# Designing a minibinder against a nuclease A inhibitor family protein

A tryptophan, set in a loop between two aspartates, is the most distinctive residue of this site on a nuclease A inhibitor family protein from *Telluribacter*. Its surroundings are largely acidic, and the binder is a helical protein of 86 residues. All structures and binding outcomes here are computed, and none is measured.

Target sequence: MVLKEELLPLLDELWYPSESDEPIEFIHVDAADVTLPLTPDSLVKLLSLDPGGRIVEKEPFKFWDGVTTLQDWYDETETERTKRFIRLKEILDNRLTGQQYFEVGEIEVDAYLIGARSEGELAGIKTMIVRT

Starting binder: SNREKIAKLVARIEQLLDYAYRSLDTLTDYPDIRDKYYGLAQEVEYDFNQAKADPEEDTPKTLKKLKAEIENLLIDAEADLAKAQQ

The predicted pose of the binder on its target:
């Protein structure tokens, strides 16, 4: 199954929680001429980002930690959300290699979780995190 | 709407505070852990009652922060309990 088609049902009405609940979108990028692993500079070129902007790479765990752990006090809505995030992570972990996590910006932070789908192709997800 | 966001957060925080107090009350064998986190939950409840009584434009942000504080204290309490039970 095409990765995008596998992910879109999970991403539909799935909100990444922060100070503002934000949608999560699938991303795909042609990376034929890009050296892996990505750096902030190669990410800027790849995604046509503002070259003077703040970019921080973090471990992929930092993206998932708060959304993939079931807690005893979760209600039905929180449990369902967590299960969808767990499934989303499983698909990405099975379909992508060499995943990297980048946070771009300050207060309104674009979060990119990107990995190699095949030679010369990167894919992943993007959301926005509001952090004040 | 802002009112709907506040109402949902208030209801959820009340549920979480109730859960926290009930869960901590069962820790009769671990009074130091119980008392520590009961105190932290009471601090969150005080701030929650202030935010609830005087809503402002940024009240949803404040309530989300307080909800996260309750969730974090529950996580930390479970970790401390697990260590004490080893």
């Amino acid at each position: 199954m095409v990765l995008k088609e596998e992910l879109l049902p999970l991403l539909d009405e799935l909100w990444y929680p922060s100070e503002s609940d934000e949608p999560i979108e699938f991303i795909h990028v042609d990376a034929a001429d890009v050296t892996l692993p990505l750096t902030p500079d190669s990410l800027v070129k790849l995604l046509s980002l503002d070259p003077g902007g703040r970019i921080v790479e973090k471990e992929p765990f930092k993206f998932w930690d708060g959304v993939t752990t079931l807690q005893d006090w979760y209600d039905e809505t929180e449990t369902e959300r967590t299960k969808r995030f767990i499934r989303l992570k499983e698909i990405l972990d099975n379909r992508l290699t060499g995943q990297q996590y980048f946070e771009v910006g300050e207060i309104e932070v674009d979060a990119y979780l990107i990995g190699a789908r095949s030679e010369g192709e990167l894919a992943g997800i993007k959301t926005m995190i509001v952090r004040t | 709407s802002n009112r709907e966001k506040i109402a949902k957060l208030v209801a959820r925080i009340e549920q979480l505070l109730d859960y926290a107090y009930r869960s901590l009350d069962t820790l009769t064998d671990y009074p130091d852990i119980r008392d520590k986190y009961y105190g932290l939950a009471q601090e969150v409840e005080y701030d929650f009652n202030q935010a609830k009584a005087d809503p402002e434009e940024d009240t949803p942000k404040t309530l989300k922060k307080l909800k996260a504080e309750i969730e974090n204290l529950l996580i930390d309490a479970e970790a401390d309990l697990a260590k004490a039970q080893q």

At the start, the binder's L16 and Y19 in helix 1 and E71, L74 and I75 in helix 3 surround that tryptophan, the target's W73. The binder's R12 and K67 reach the acids just beyond it, while its K61 and K64 meet a second target loop, S18 to D21. Mutations always refer to the binder, and each mutant is built from and compared with the incumbent, the best design so far.

## Helix 3 and the acidic loops

Is K61R+E69H+E71D a predicted improvement on the starting design? No, it is a large step backward. The mutant cannot be placed reliably on the target, so its contacts are unknown. In the incumbent, K61 forms a salt bridge with the target's E19 and a hydrogen bond with T132, E71 rests against W73, and E69 has no lasting partner.

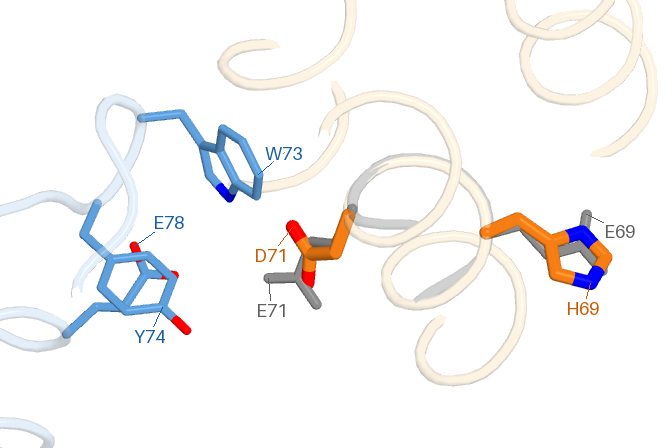
E71D and E69H near the target's W73, Y74 and E78, overlaid on the earlier pose, with old side chains gray, new ones orange and target residues blue. Only one of the repeated predictions is pictured each time, with dashes for its possible hydrogen bonds; the text goes by what most predictions agree on, which may be fewer bonds.

Would you expect V10I+K61R+E71D to improve, impair or maintain binding? It likely impairs it severely, and again no dependable complex emerges. V10 lies outside the interface, so suspicion falls on the shared pair, K61R+E71D, although neither mutation is tested alone.

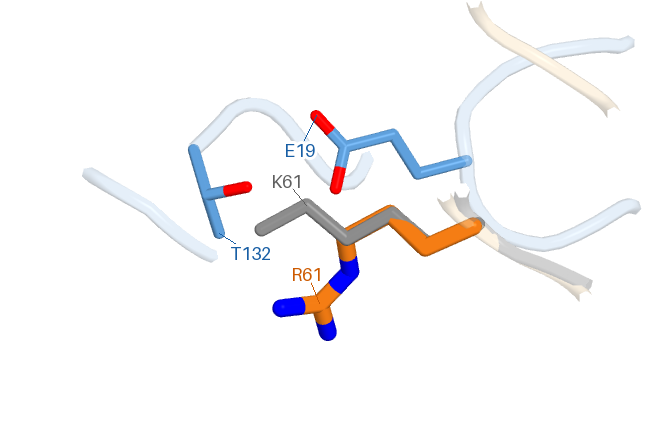
K61R beside the target's E19 and T132, overlaid on the earlier pose.

Which direction does predicted binding move with R3E+K61R+A68L? Upward, and this mutant becomes the incumbent. Where alanine made no steady contact, L68 lies against the target's S18 and E19, and the binder's K65 now also touches E19. R61 stays against E19 but gives up lysine's salt bridge and hydrogen bond, R12 loses its close packing with the target's E78, and position 3 remains outside the interface. Leucine covering more of the loop is a plausible source of the gain, though the mutations cannot be separated.

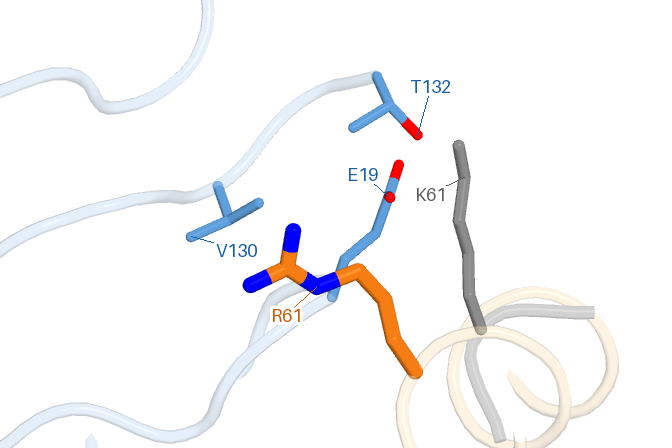
K61R with the target's E19, V130 and T132.

## The tryptophan and its neighbors

What consequence does R12K+K67S+E71F have for modelled binding? It becomes much weaker. K12 keeps arginine's salt bridges to the target's D75 and E78, but loses the hydrogen bond to the W73 backbone and the packing against D75. S67 drops the salt bridge to the target's E78. F71 adds contact with the target's W73 and E78, which apparently cannot make up for the lost polar bonds.

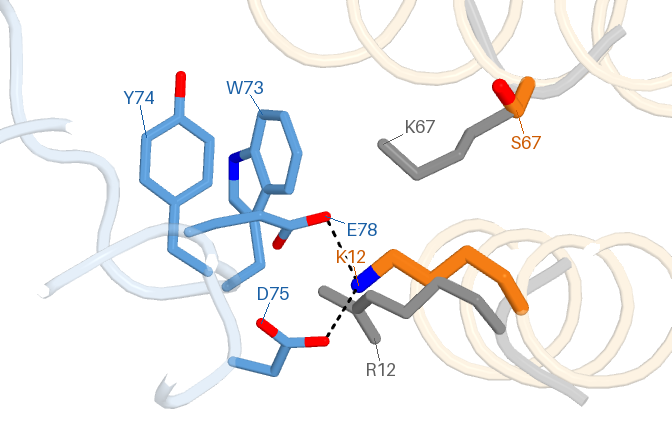
R12K and K67S with the target's W73, Y74, D75 and E78.

If you tried E71Q, what would you anticipate? Essentially no change in predicted binding, so the incumbent stays. Glutamine removes a negative charge near the target's E78, hydrogen-bonds to that residue and touches W73. This looks favorable, and the contacts do not explain why it brings no gain.

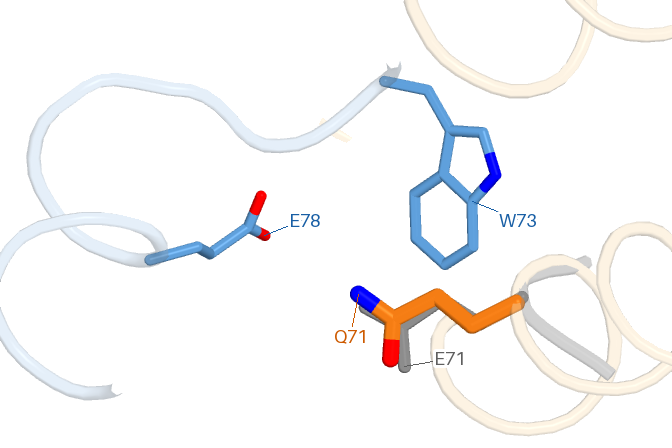
E71Q with the target's W73 and E78.

With R12Q+K64L+L74I, is binding tightened or loosened? Greatly loosened, by the look of the prediction, which settles on no reliable arrangement. Besides R12's bonds, the incumbent has K64 hydrogen-bonding to the target's S18 backbone, lying along E19 and pairing with D21. Removing positive charge opposite both acidic patches is a likely cause, and reshaping L74 beside W73 may add to it.

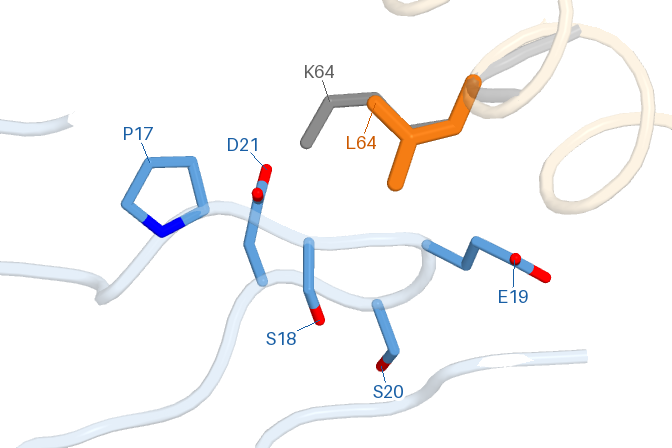
K64L near the target's loop from P17 to D21, overlaid on the earlier pose.

Does Y19M improve on the incumbent's predicted binding? No, it is a step backward. Both side chains touch the target's W73, so contact alone is not enough. Tyrosine's rigid, flat ring probably suits the indole better than a flexible methionine does.

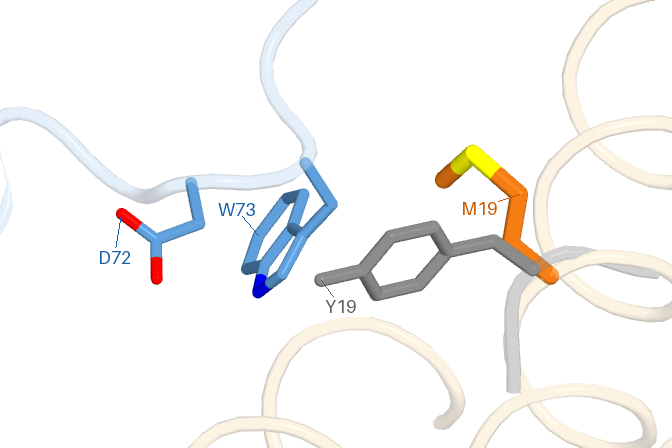
Y19M with the target's D72 and W73.

## Helix 3 along the target's loops

Is K65P+E71D+L74V expected to improve, impair or maintain binding? It likely impairs it badly, and the mutant has no trustworthy placement. Proline replaces a lysine that touches the target's E19 and, lacking a backbone NH, may disrupt helix 3. Valine also offers less reach toward W73 than L74 does.

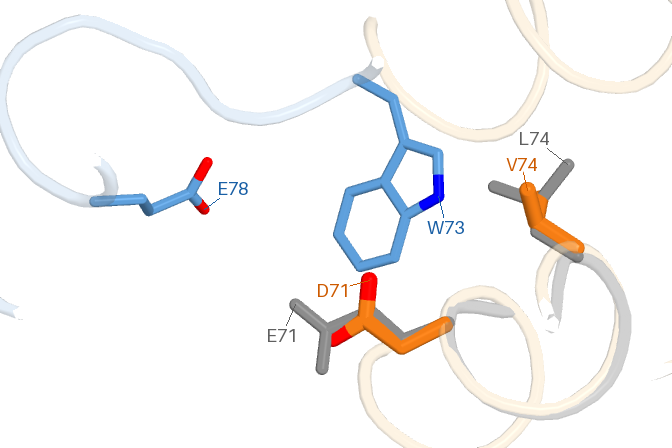
E71D and L74V near the target's W73 and E78, overlaid on the earlier pose.

Which way does modelled binding move with L66I+I75P+E78P? Downward. I75 sits against the target's Q71 and W73, whereas P75 only grazes W73. P78 removes an acid near the target's D72 but gains no partner, and position 66 stays outside the interface. Lost packing and a proline-strained helix could both contribute.

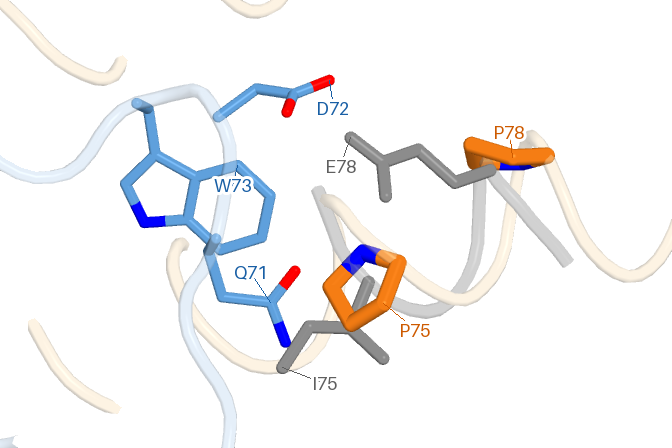
I75P and E78P with the target's Q71, D72 and W73.

What does K65D+L68F+E78A do to predicted binding? It makes it much weaker. D65 loses lysine's contact with the target's E19, as might be expected of an acid facing another acid. F68 loses leucine's contacts with S18 and E19, so greater bulk gives no better fit here. A78 removes the like charge near the target's D72, which does not rescue the mutant.

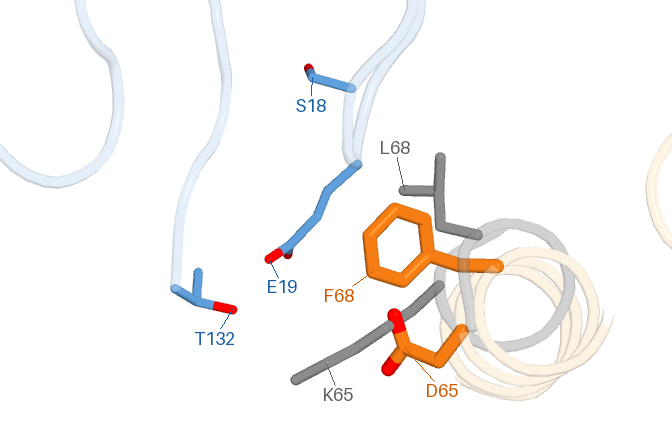
K65D and L68F with the target's S18, E19 and T132.

## Helix 2 and the binding face of helix 3

What outcome would you anticipate from K36Y? An improvement in predicted binding, making this the new incumbent. Neither lysine nor tyrosine at this helix 2 position makes steady contact with the target, so the contacts offer no explanation. An effect on the binder's own fold is possible but unproven.

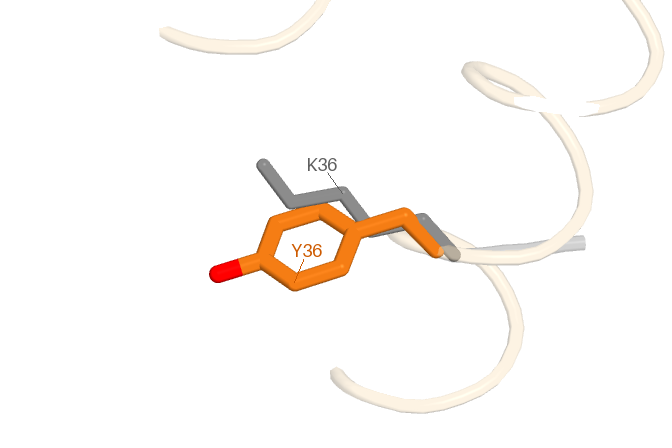
K36Y, with no target residue close enough to be drawn.

Does K65F+L68V+E78Y tighten or loosen binding? It loosens it sharply in the prediction. F65 only brushes the target's E19, and the shorter V68 loses both S18 and E19. Y78 gains contact with W73, but that seems a poor exchange for the hold on the other loop.

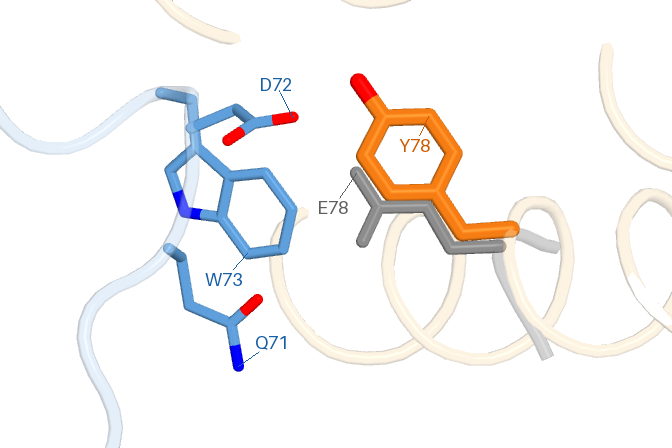
E78Y with the target's Q71, D72 and W73.

Is K64A+K65V+E71M an improvement in modelled binding? No, it is a long step backward. A64 loses all of lysine's contacts with the target's S18, E19 and D21. V65 still touches E19, but the binder's L68 no longer does. M71 spreads across the target's W73, Y74 and E78, so once more, added contact near the tryptophan appears unable to offset losses elsewhere.

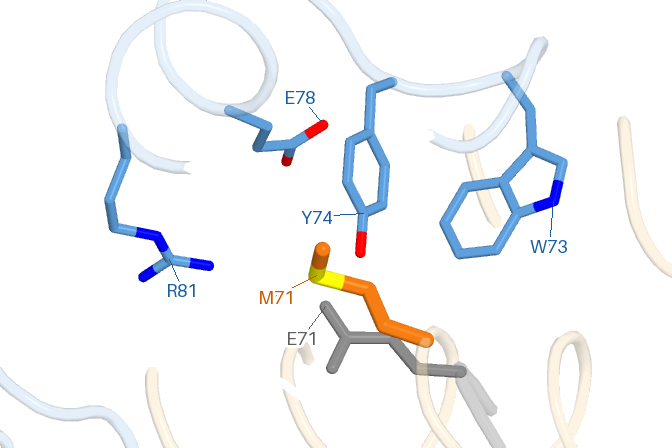
E71M with the target's W73, Y74, E78 and R81.

Would R61E+L68I+I75S improve, impair or maintain predicted binding? It likely impairs it greatly. In this incumbent R61 lies against the target's E19 and V130, and glutamate loses both, perhaps repelled by E19. I68 keeps E19 but loses S18, while the small, polar S75 scarcely reaches Q71 and W73. Contact thins at every mutated position, so none can be singled out.

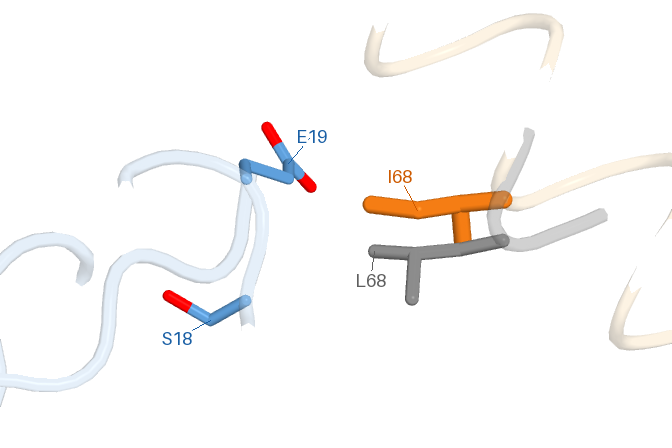
L68I with the target's S18 and E19.

In which direction does predicted binding go with E71D+N72S+E78K? Upward, and the mutant takes over as incumbent. D71 hydrogen-bonds to the target's W73 and, being shorter than glutamate, no longer crowds the target's E78 with a like charge. K78 only skims Q71 but removes the acid near the target's D72. Position 72 of the binder has no steady contact before or after, and its K65 gains a hydrogen bond to the T132 backbone. Better charge matching may explain the gain. E71D also appears in mutants that fare far worse, so its value cannot be judged apart from its companions.

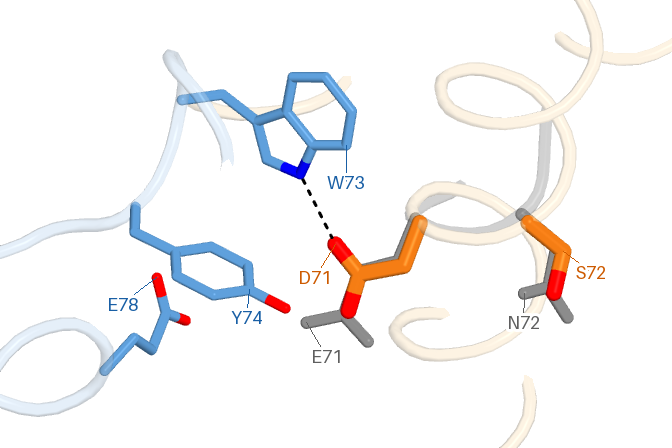
E71D and N72S with the target's W73, Y74 and E78.

What consequence does R12Q+K64P+L68V have for computed binding? It becomes far weaker, with no credible complex to inspect. The mutant gives up the charges that pair with the target's D75, E78 and D21, puts proline in helix 3 and shortens the side chain covering S18 and E19. Any of these could contribute.

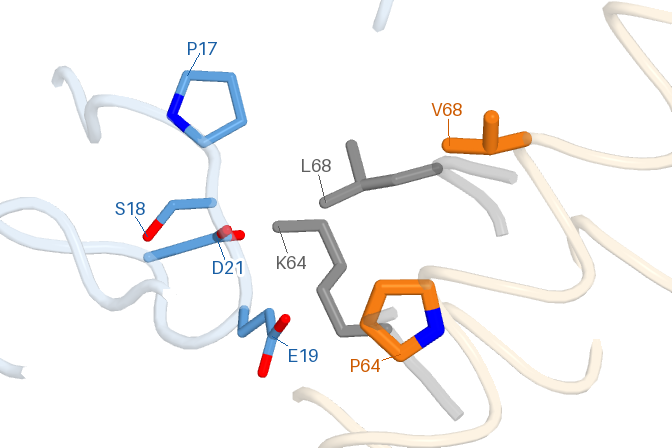
K64P and L68V near the target's P17, S18, E19 and D21, overlaid on the earlier pose.

## The whole interface

The best design carries R3E+K36Y+K61R+A68L+E71D+N72S+E78K. Its predicted binding is far better than the start's, and its interface is modelled with confidence.

Final binder: SNEEKIAKLVARIEQLLDYAYRSLDTLTDYPDIRDYYYGLAQEVEYDFNQAKADPEEDTPRTLKKLKLEIDSLLIDAKADLAKAQQ

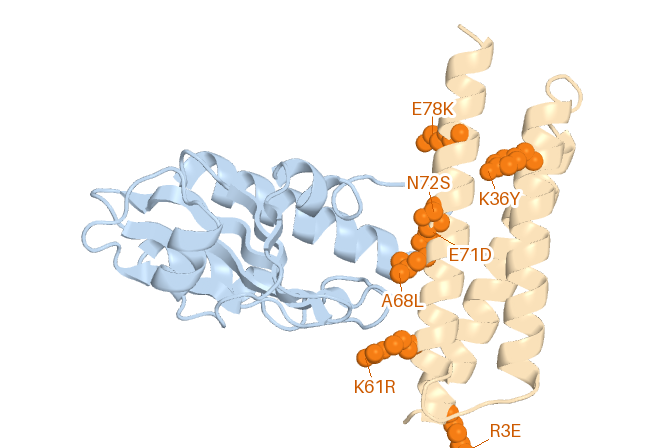
The final complex, with the target pale blue, the binder pale orange and the side chains that differ from the start as orange spheres.

Around the target's W73, the predictions favor a nonpolar wall of binder residues L16, Y19, L74 and I75, with tyrosine preferred to methionine at 19. The binder's D71 supplies a hydrogen bond to W73, and its K78 replaces an acid near the target's D72. Away from the interface, tyrosine is favored over lysine at binder position 36.

Opposite the acidic patches, the predictions favor long, positive side chains on the binder. R12 bonds to the W73 backbone and pairs with the target's D75 and E78, the latter shared with K67. K64 holds S18, E19 and D21, K65 reaches E19 and T132, and R61 rests on V130. Leucine at binder position 68 covers S18 and E19 more fully than the alternatives tried.

The predictions disfavor removing those positive charges, placing acids opposite the target's E19, putting proline in helix 3, and trading established contacts for extra bulk beside W73. Most of these lessons come from combined mutations, so they are firmer as patterns than as verdicts on single residues.